# Design review: a minibinder against a Bacteroidota protein

The target was an NADH:ubiquinone oxidoreductase intermediate-associated protein 30 domain-containing protein from Bacteroidota, possibly a single domain of it.

Target sequence: MEKIYTFSTQTNINEWRIVNDGVMGGVSKSSLVLTDAGQGQFSGQVSLANNGGFASIQLNTMIALAAENKYIILRVKGDGKHYEFRLKGDISQSESYVHKFATSGEWETIKLAISEFYPQFRGRQLNSPHFNFKSIKQLSFLIANKQEEDFELLIDWIGLE

Starting binder, 63 residues in three helices: NPMTEEERIEELYREFDRLYAMYTPEERVLADRALEDAQNRIDQGLVDEVTVLEMLLAFLKAN

A model of the two together, with the target as the first chain:
Amino acid sequence: MEKIYTFSTQTNINEWRIVNDGVMGGVSKSSLVLTDAGQGQFSGQVSLANNGGFASIQLNTMIALAAENKYIILRVKGDGKHYEFRLKGDISQSESYVHKFATSGEWETIKLAISEFYPQFRGRQLNSPHFNFKSIKQLSFLIANKQEEDFELLIDWIGLE
Amino acid sequence: NPMTEEERIEELYREFDRLYAMYTPEERVLADRALEDAQNRIDQGLVDEVTVLEMLLAFLKAN
């Protein structure tokens, strides 16, 4: 297993872009900050007002995938809510590749099979191959559970196995 | 037959593409952000796709 991103007390948190529903008038709020222990704290409030209902953070990156790589590994502490982890193989593509995951409320290691990331485009799951790119050019965390809620996801590291 | 939802969606995306082609690089940054916001609403099923695309076009025409 190889760590492809680790939050630490020296992390440049501004590498991540906050992408909430505010561009077209949503009012969800979120932040990404470092905890004293050097973990990424993705937290905020999801609002359904003005046809919104999502919060997310994105990282543009360049991670080469070998044929042997089969899993994305997440070391997280959530709040019992569901989240998405998303991938792009090319920044210019419109579709994202999505895997949902539940959280327990405790620190845990979550294993996401790369072959299970399904493509979404224009709100539809495509009838095309799951994620099969040679590299990861963007990764993101997103929350959207169709309800008003406060949320907190602590992220320690992201791995590739 | 009356226009299907799918034909309406295609029409709305064609209008987006028409506007987008006329934008400067700076204007395209905002349009890209708005499209991303719209895609997330659609992907999550927060609002029906036609309504979201109409919101997107109204936003772009106002900005």

The target's site comprised a short helix (D21 to M24), strands bearing both nonpolar and charged side chains (V19, L142, E84, R86), and loops carrying N51, F54, R122 and R124. The binder faced it mainly with helix 2. All structures and outcomes here were computed, not measured. Each mutant was compared with the reference, the best design up to that point.

## 1. D37V+R41Y

D37V+R41Y scored far below the starting design. On binder helix 2, D37 had hydrogen-bonded to the backbone of target V23 and M24, and R41 to that of target D21, N50 and N51. The mutant could not be placed reliably, plausibly because valine and tyrosine could not reproduce those bonds.

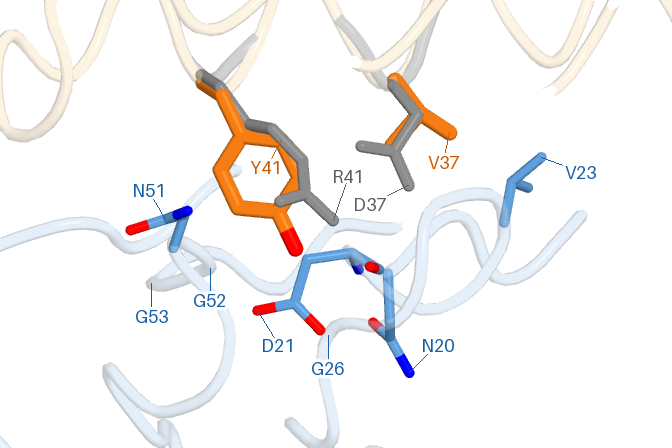
D37V+R41Y overlaid on the reference pose, with old side chains gray, new ones orange and target residues, including D21, V23 and N51, blue. Each close-up shows one of several predicted models, with close polar atoms joined by dashes; some don't hold up in repeat predictions, and the text doesn't count them.

## 2. R41S+Q44F

R41S+Q44F was strongly disfavored by the calculation. Binder Q44, late in helix 2, had hydrogen-bonded to target E84 and rested against L142 and A144. No dependable binding mode emerged. Serine was probably too short to replace R41's backbone bonds, although phenylalanine may have contributed.

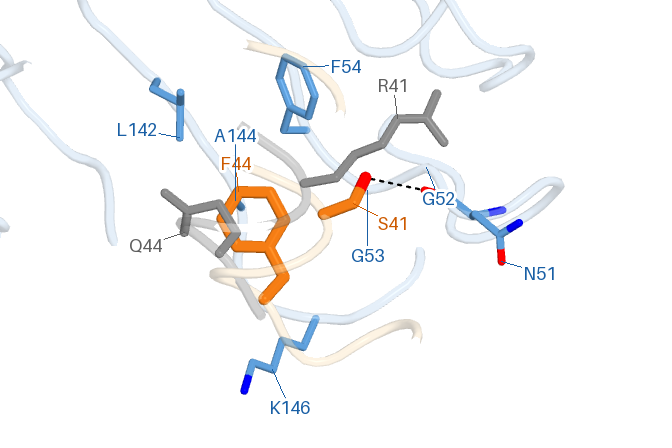
R41S+Q44F near target N51, F54, L142 and A144.

## 3. A38W+F59I

A38W+F59I was predicted to be severely damaging. Binder A38 on helix 2 had grazed target M24, while F59 on helix 3 lay against target V23. The mutant's placement was uncertain; tryptophan may have been too bulky for the space beside M24.

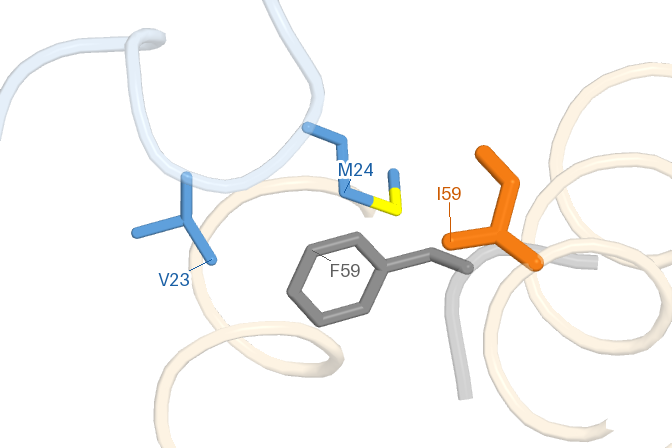
F59I overlaid on the reference pose beside target V23 and M24.

## 4. I9Q+E49S

I9Q+E49S scored level with the reference and was not kept. Serine on binder helix 3 gave up E49's salt bridge to target R124 and its contact with R122. On helix 1, Q9 and Y13 gained hydrogen bonds to the target R122 backbone, while binder E10 and D17 paired with R124 and R122 respectively, apparently compensating.

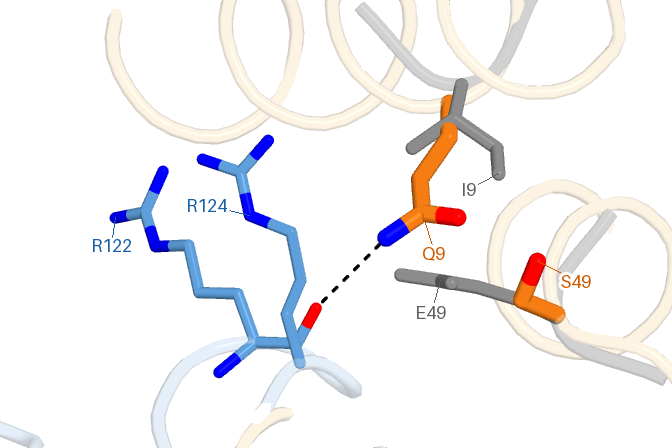
I9Q+E49S with target R122 and R124.

## 5. D43Q+M55N

D43Q+M55N fell far below the reference. Binder D43 on helix 2 had formed a salt bridge with target R86 and a hydrogen bond to the G123 backbone; M55 on helix 3 had only brushed the target. Losing the charge was a likely cause, but there was no trustworthy complex to inspect.

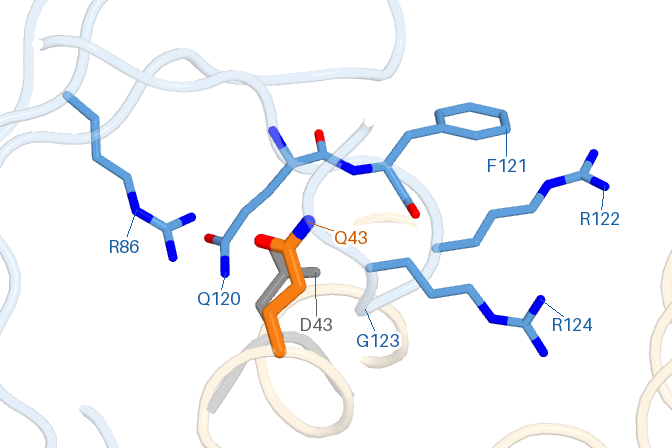
D43Q overlaid on the reference pose near target R86, Q120 and G123.

## 6. E6Q+N40D

The calculation disfavored E6Q+N40D. Binder position 6 remained peripheral. On helix 2, D40 stayed against target F54 and turned a hydrogen bond with R86 into a salt bridge, while its neighbors lost contact with target V19 and L142. Burying a charge beside an aromatic ring may have cost more than the pairing returned.

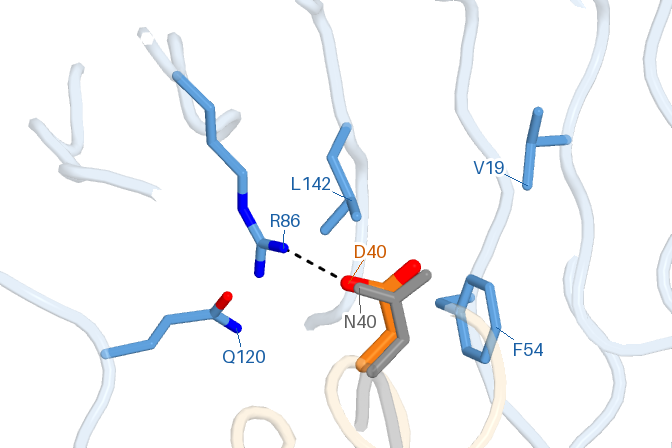
N40D among target V19, F54, R86 and L142.

## 7. R33Y+F59I

R33Y+F59I was predicted to be tolerated, and the reference stood. Tyrosine on helix 2 kept R33's contacts with target R17 and V23 without the charge repulsion. Binder I59 met target M24 instead of V23. This tolerance pointed to A38W as the likelier problem in mutant 3.

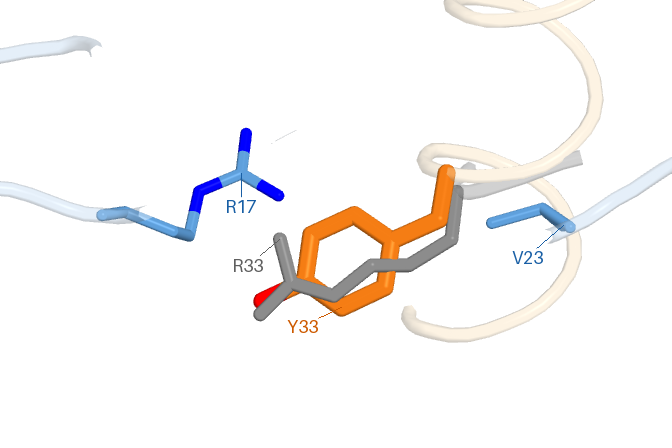
R33Y beside target R17 and V23.

## 8. D37Y+F59L

D37Y+F59L scored far below the reference, with no reliable placement. Binder D37 had nestled among target D21, V23, M24 and F54. Since position 59 had accepted another aliphatic residue, the probable cause was a large ring replacing a small, backbone-bonding carboxylate.

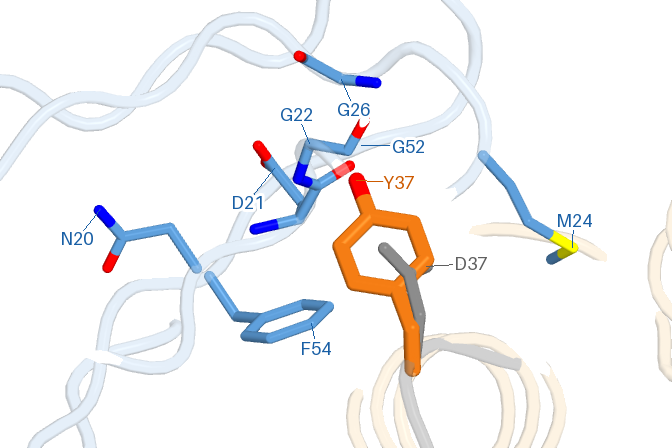
D37Y overlaid on the reference pose near target D21, M24 and F54.

## 9. R33A+Q44K

R33A+Q44K was neither favored nor disfavored, and was set aside. Alanine removed the repulsion with target R17, but binder E36 lost its salt bridge to that arginine. Binder K44 paired with target E84 while approaching the positive R86 and K100. Gains and losses seemed to cancel.

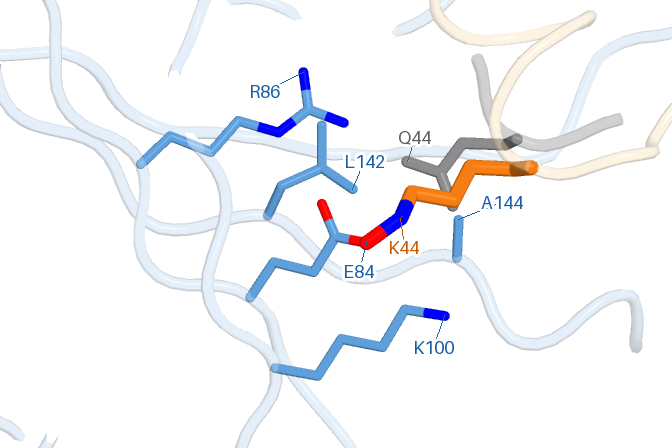
Q44K near target E84, R86 and K100.

## 10. N40I+Q44K

N40I+Q44K scored above the reference and replaced it. Binder I40 gave up the hydrogen bond to target R86 and packed against L142 as well as F54, while K44 again paired with target E84. Given mutants 6 and 9, a nonpolar residue at this hydrophobic patch was the likelier source of the gain, though it was never tested alone.

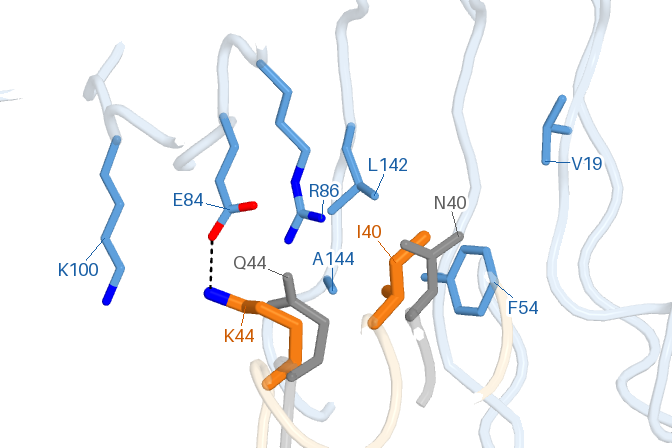
N40I+Q44K with target F54, E84, R86 and L142.

## 11. A34F+D37I

A34F+D37I proved heavily disfavored by the calculation. Binder A34 on helix 2 had lightly touched target V23 and M24, where D37 also sat. The mutant found no convincing position. Crowding and loss of the carboxylate were both plausible causes, the latter consistent with mutants 1 and 8.

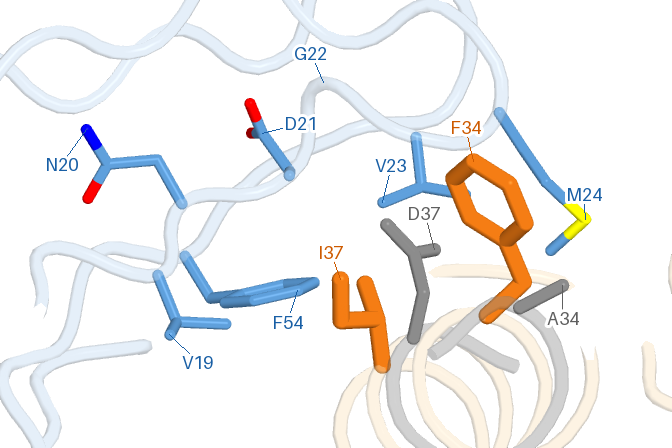
A34F+D37I overlaid on the reference pose near target V23, M24 and F54.

## 12. R41P+D43Q

For R41P+D43Q, the prediction was severe damage. The changes removed the side chains that had bonded to the target's D21 and N51 backbone and paired with R86. Proline could also have distorted helix 2, but the modelled complex was too uncertain to tell.

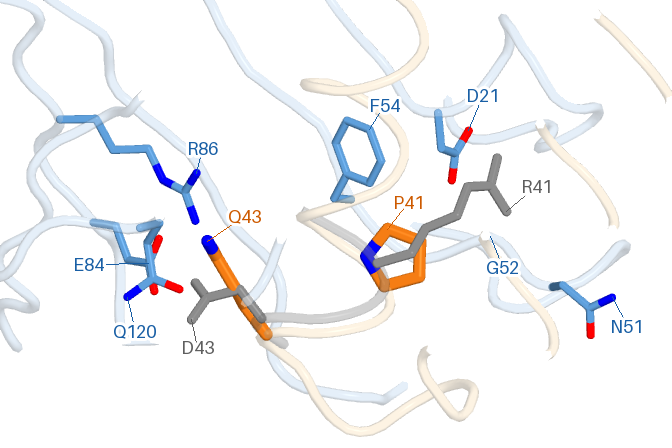
R41P+D43Q overlaid on the reference pose near target D21, N51 and R86.

## 13. K44L+L46G

K44L+L46G scored about the same as the reference and was not adopted. Binder L44 traded the salt bridge with target E84 for contact with F54, suggesting that nonpolar packing could substitute there. In the following binder loop, glycine lost L46's contacts with target G53 and K146.

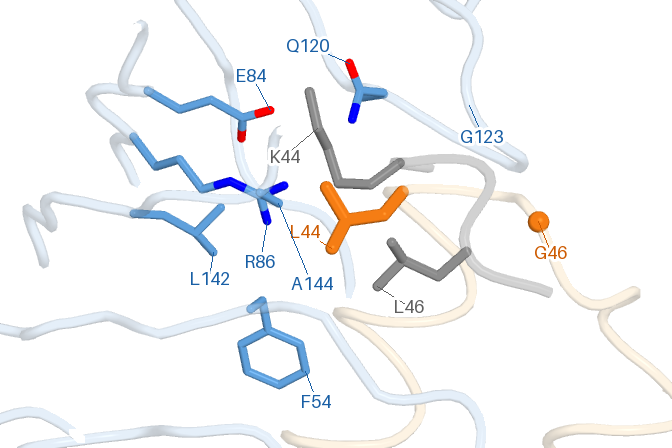
K44L+L46G with target F54, E84 and A144.

## 14. E36W+Q39M

E36W+Q39M was predicted to be advantageous and became the reference. On helix 2, E36 had offered only a hydrogen bond to target Q58. Tryptophan spread over target V19, F54, Q58, R86, S140 and L142 and hydrogen-bonded to S56. Binder M39 settled against target R122 and G123, where glutamine had made little contact. The broad indole ring probably mattered more, although the changes were not separated here.

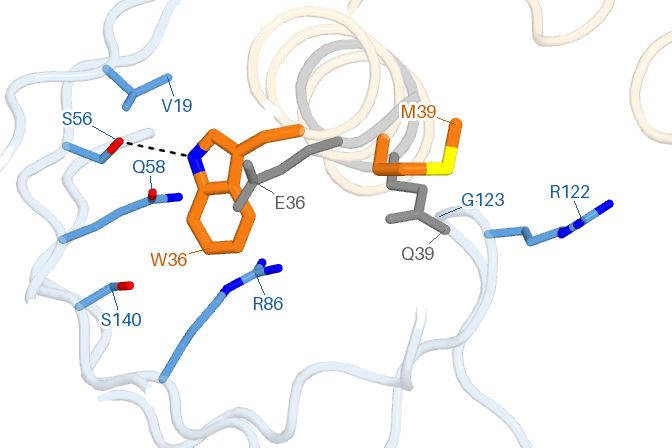
E36W+Q39M with target V19, S56, Q58 and R122.

## 15. R33A+M39Q

The calculation favored R33A+M39Q, and both changes were carried forward. Alanine removed a positive charge beside target R17, the restored Q39 lay against target R122, and binder E6 gained a salt bridge to target R124. Methionine was thus dispensable. Relieving the repulsion may have helped more than in mutant 9 because there was no longer an E36 salt bridge to lose.

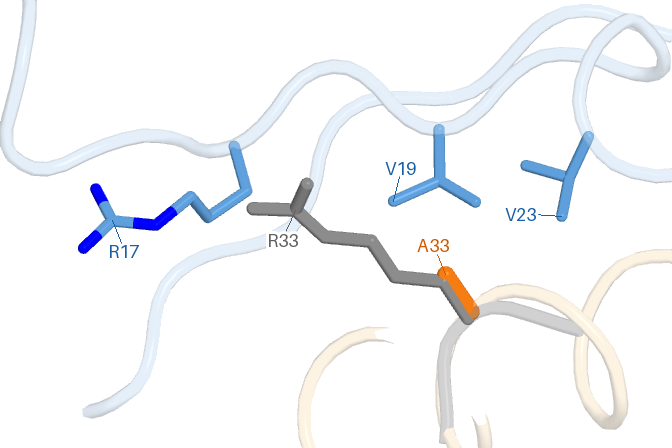
R33A near target R17, V19 and V23.

## 16. Y20R+L35R

Y20R+L35R scored below the reference. On binder helix 1, R20 lost tyrosine's contact with target Q93, and Y13 and D17 let go of target R122. Position 35 on helix 2 stayed marginal. The extra positive charge may have been unwelcome near the target's arginine-bearing loop.

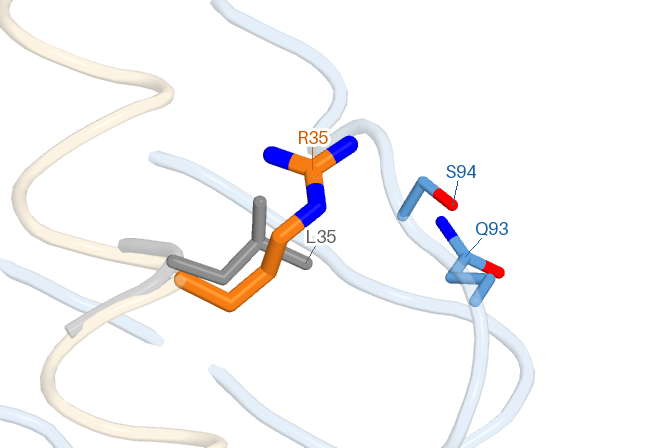
L35R beside target Q93 and S94.

## 17. W36E+K44E

W36E+K44E was predicted to be damaging. Binder position 36 went from extensive packing back to a hydrogen bond with target Q58. Binder E44 paired with target R86 but faced the like charge of E84. Losing the ring probably hurt, consistent with mutant 14, though the charge reversal could have contributed.

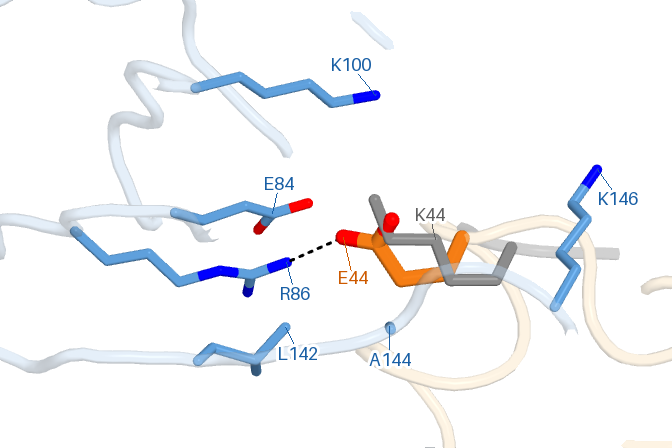
K44E near target E84, R86 and K100.

## 18. D43E+L46G

D43E+L46G was tolerated in the calculation but did not displace the reference. Binder E43 preserved the salt bridge with target R86 and the packing against Q120 and G123, while G46 again lost contact with target G53. Set beside the D43Q mutants, this suggested that charge mattered more than length at position 43.

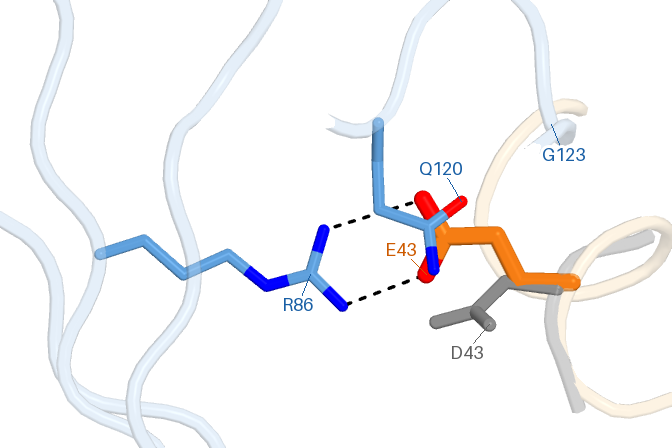
D43E with target R86, Q120 and G123.

## The final design and what the predictions favored

Mutant 15 was the best overall. It differed from the start by R33A+E36W+N40I+Q44K, scored far above it, and had a confidently predicted interface.

Final sequence: NPMTEEERIEELYREFDRLYAMYTPEERVLADAALWDAQIRIDKGLVDEVTVLEMLLAFLKAN

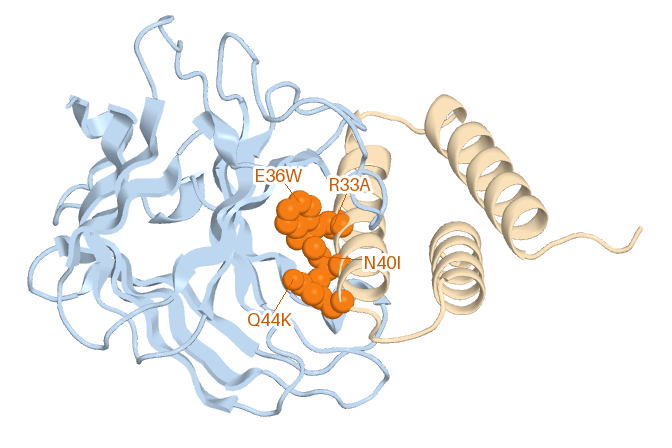
The final complex, with the target pale blue, the binder pale orange and side chains that differ from the start as orange spheres.

The predictions favored an interface carried by binder helix 2, combining hydrophobic packing with polar anchors. Tryptophan at 36 covered the target's strand surface, and isoleucine at 40 met target F54 and L142. Binder D37 and R41 bonded to target backbone around D21 to M24 and N50 to N51, while an acid at 43, either aspartate or glutamate, paired with target R86. An uncharged residue at 33 appeared to suit the neighboring target R17, and acids on helices 1 and 3 complemented target R122 and R124. Binder positions 44, 46 and 59 were more permissive, with 44 accepting glutamine, lysine or leucine.

The predictions argued against replacing binder D37 or R41, neutralizing 43, placing an acid at 40, adding large rings at 34 or 38, or introducing arginines at 20 and 35. Because every mutant carried paired changes, each of these single-position preferences remained an inference.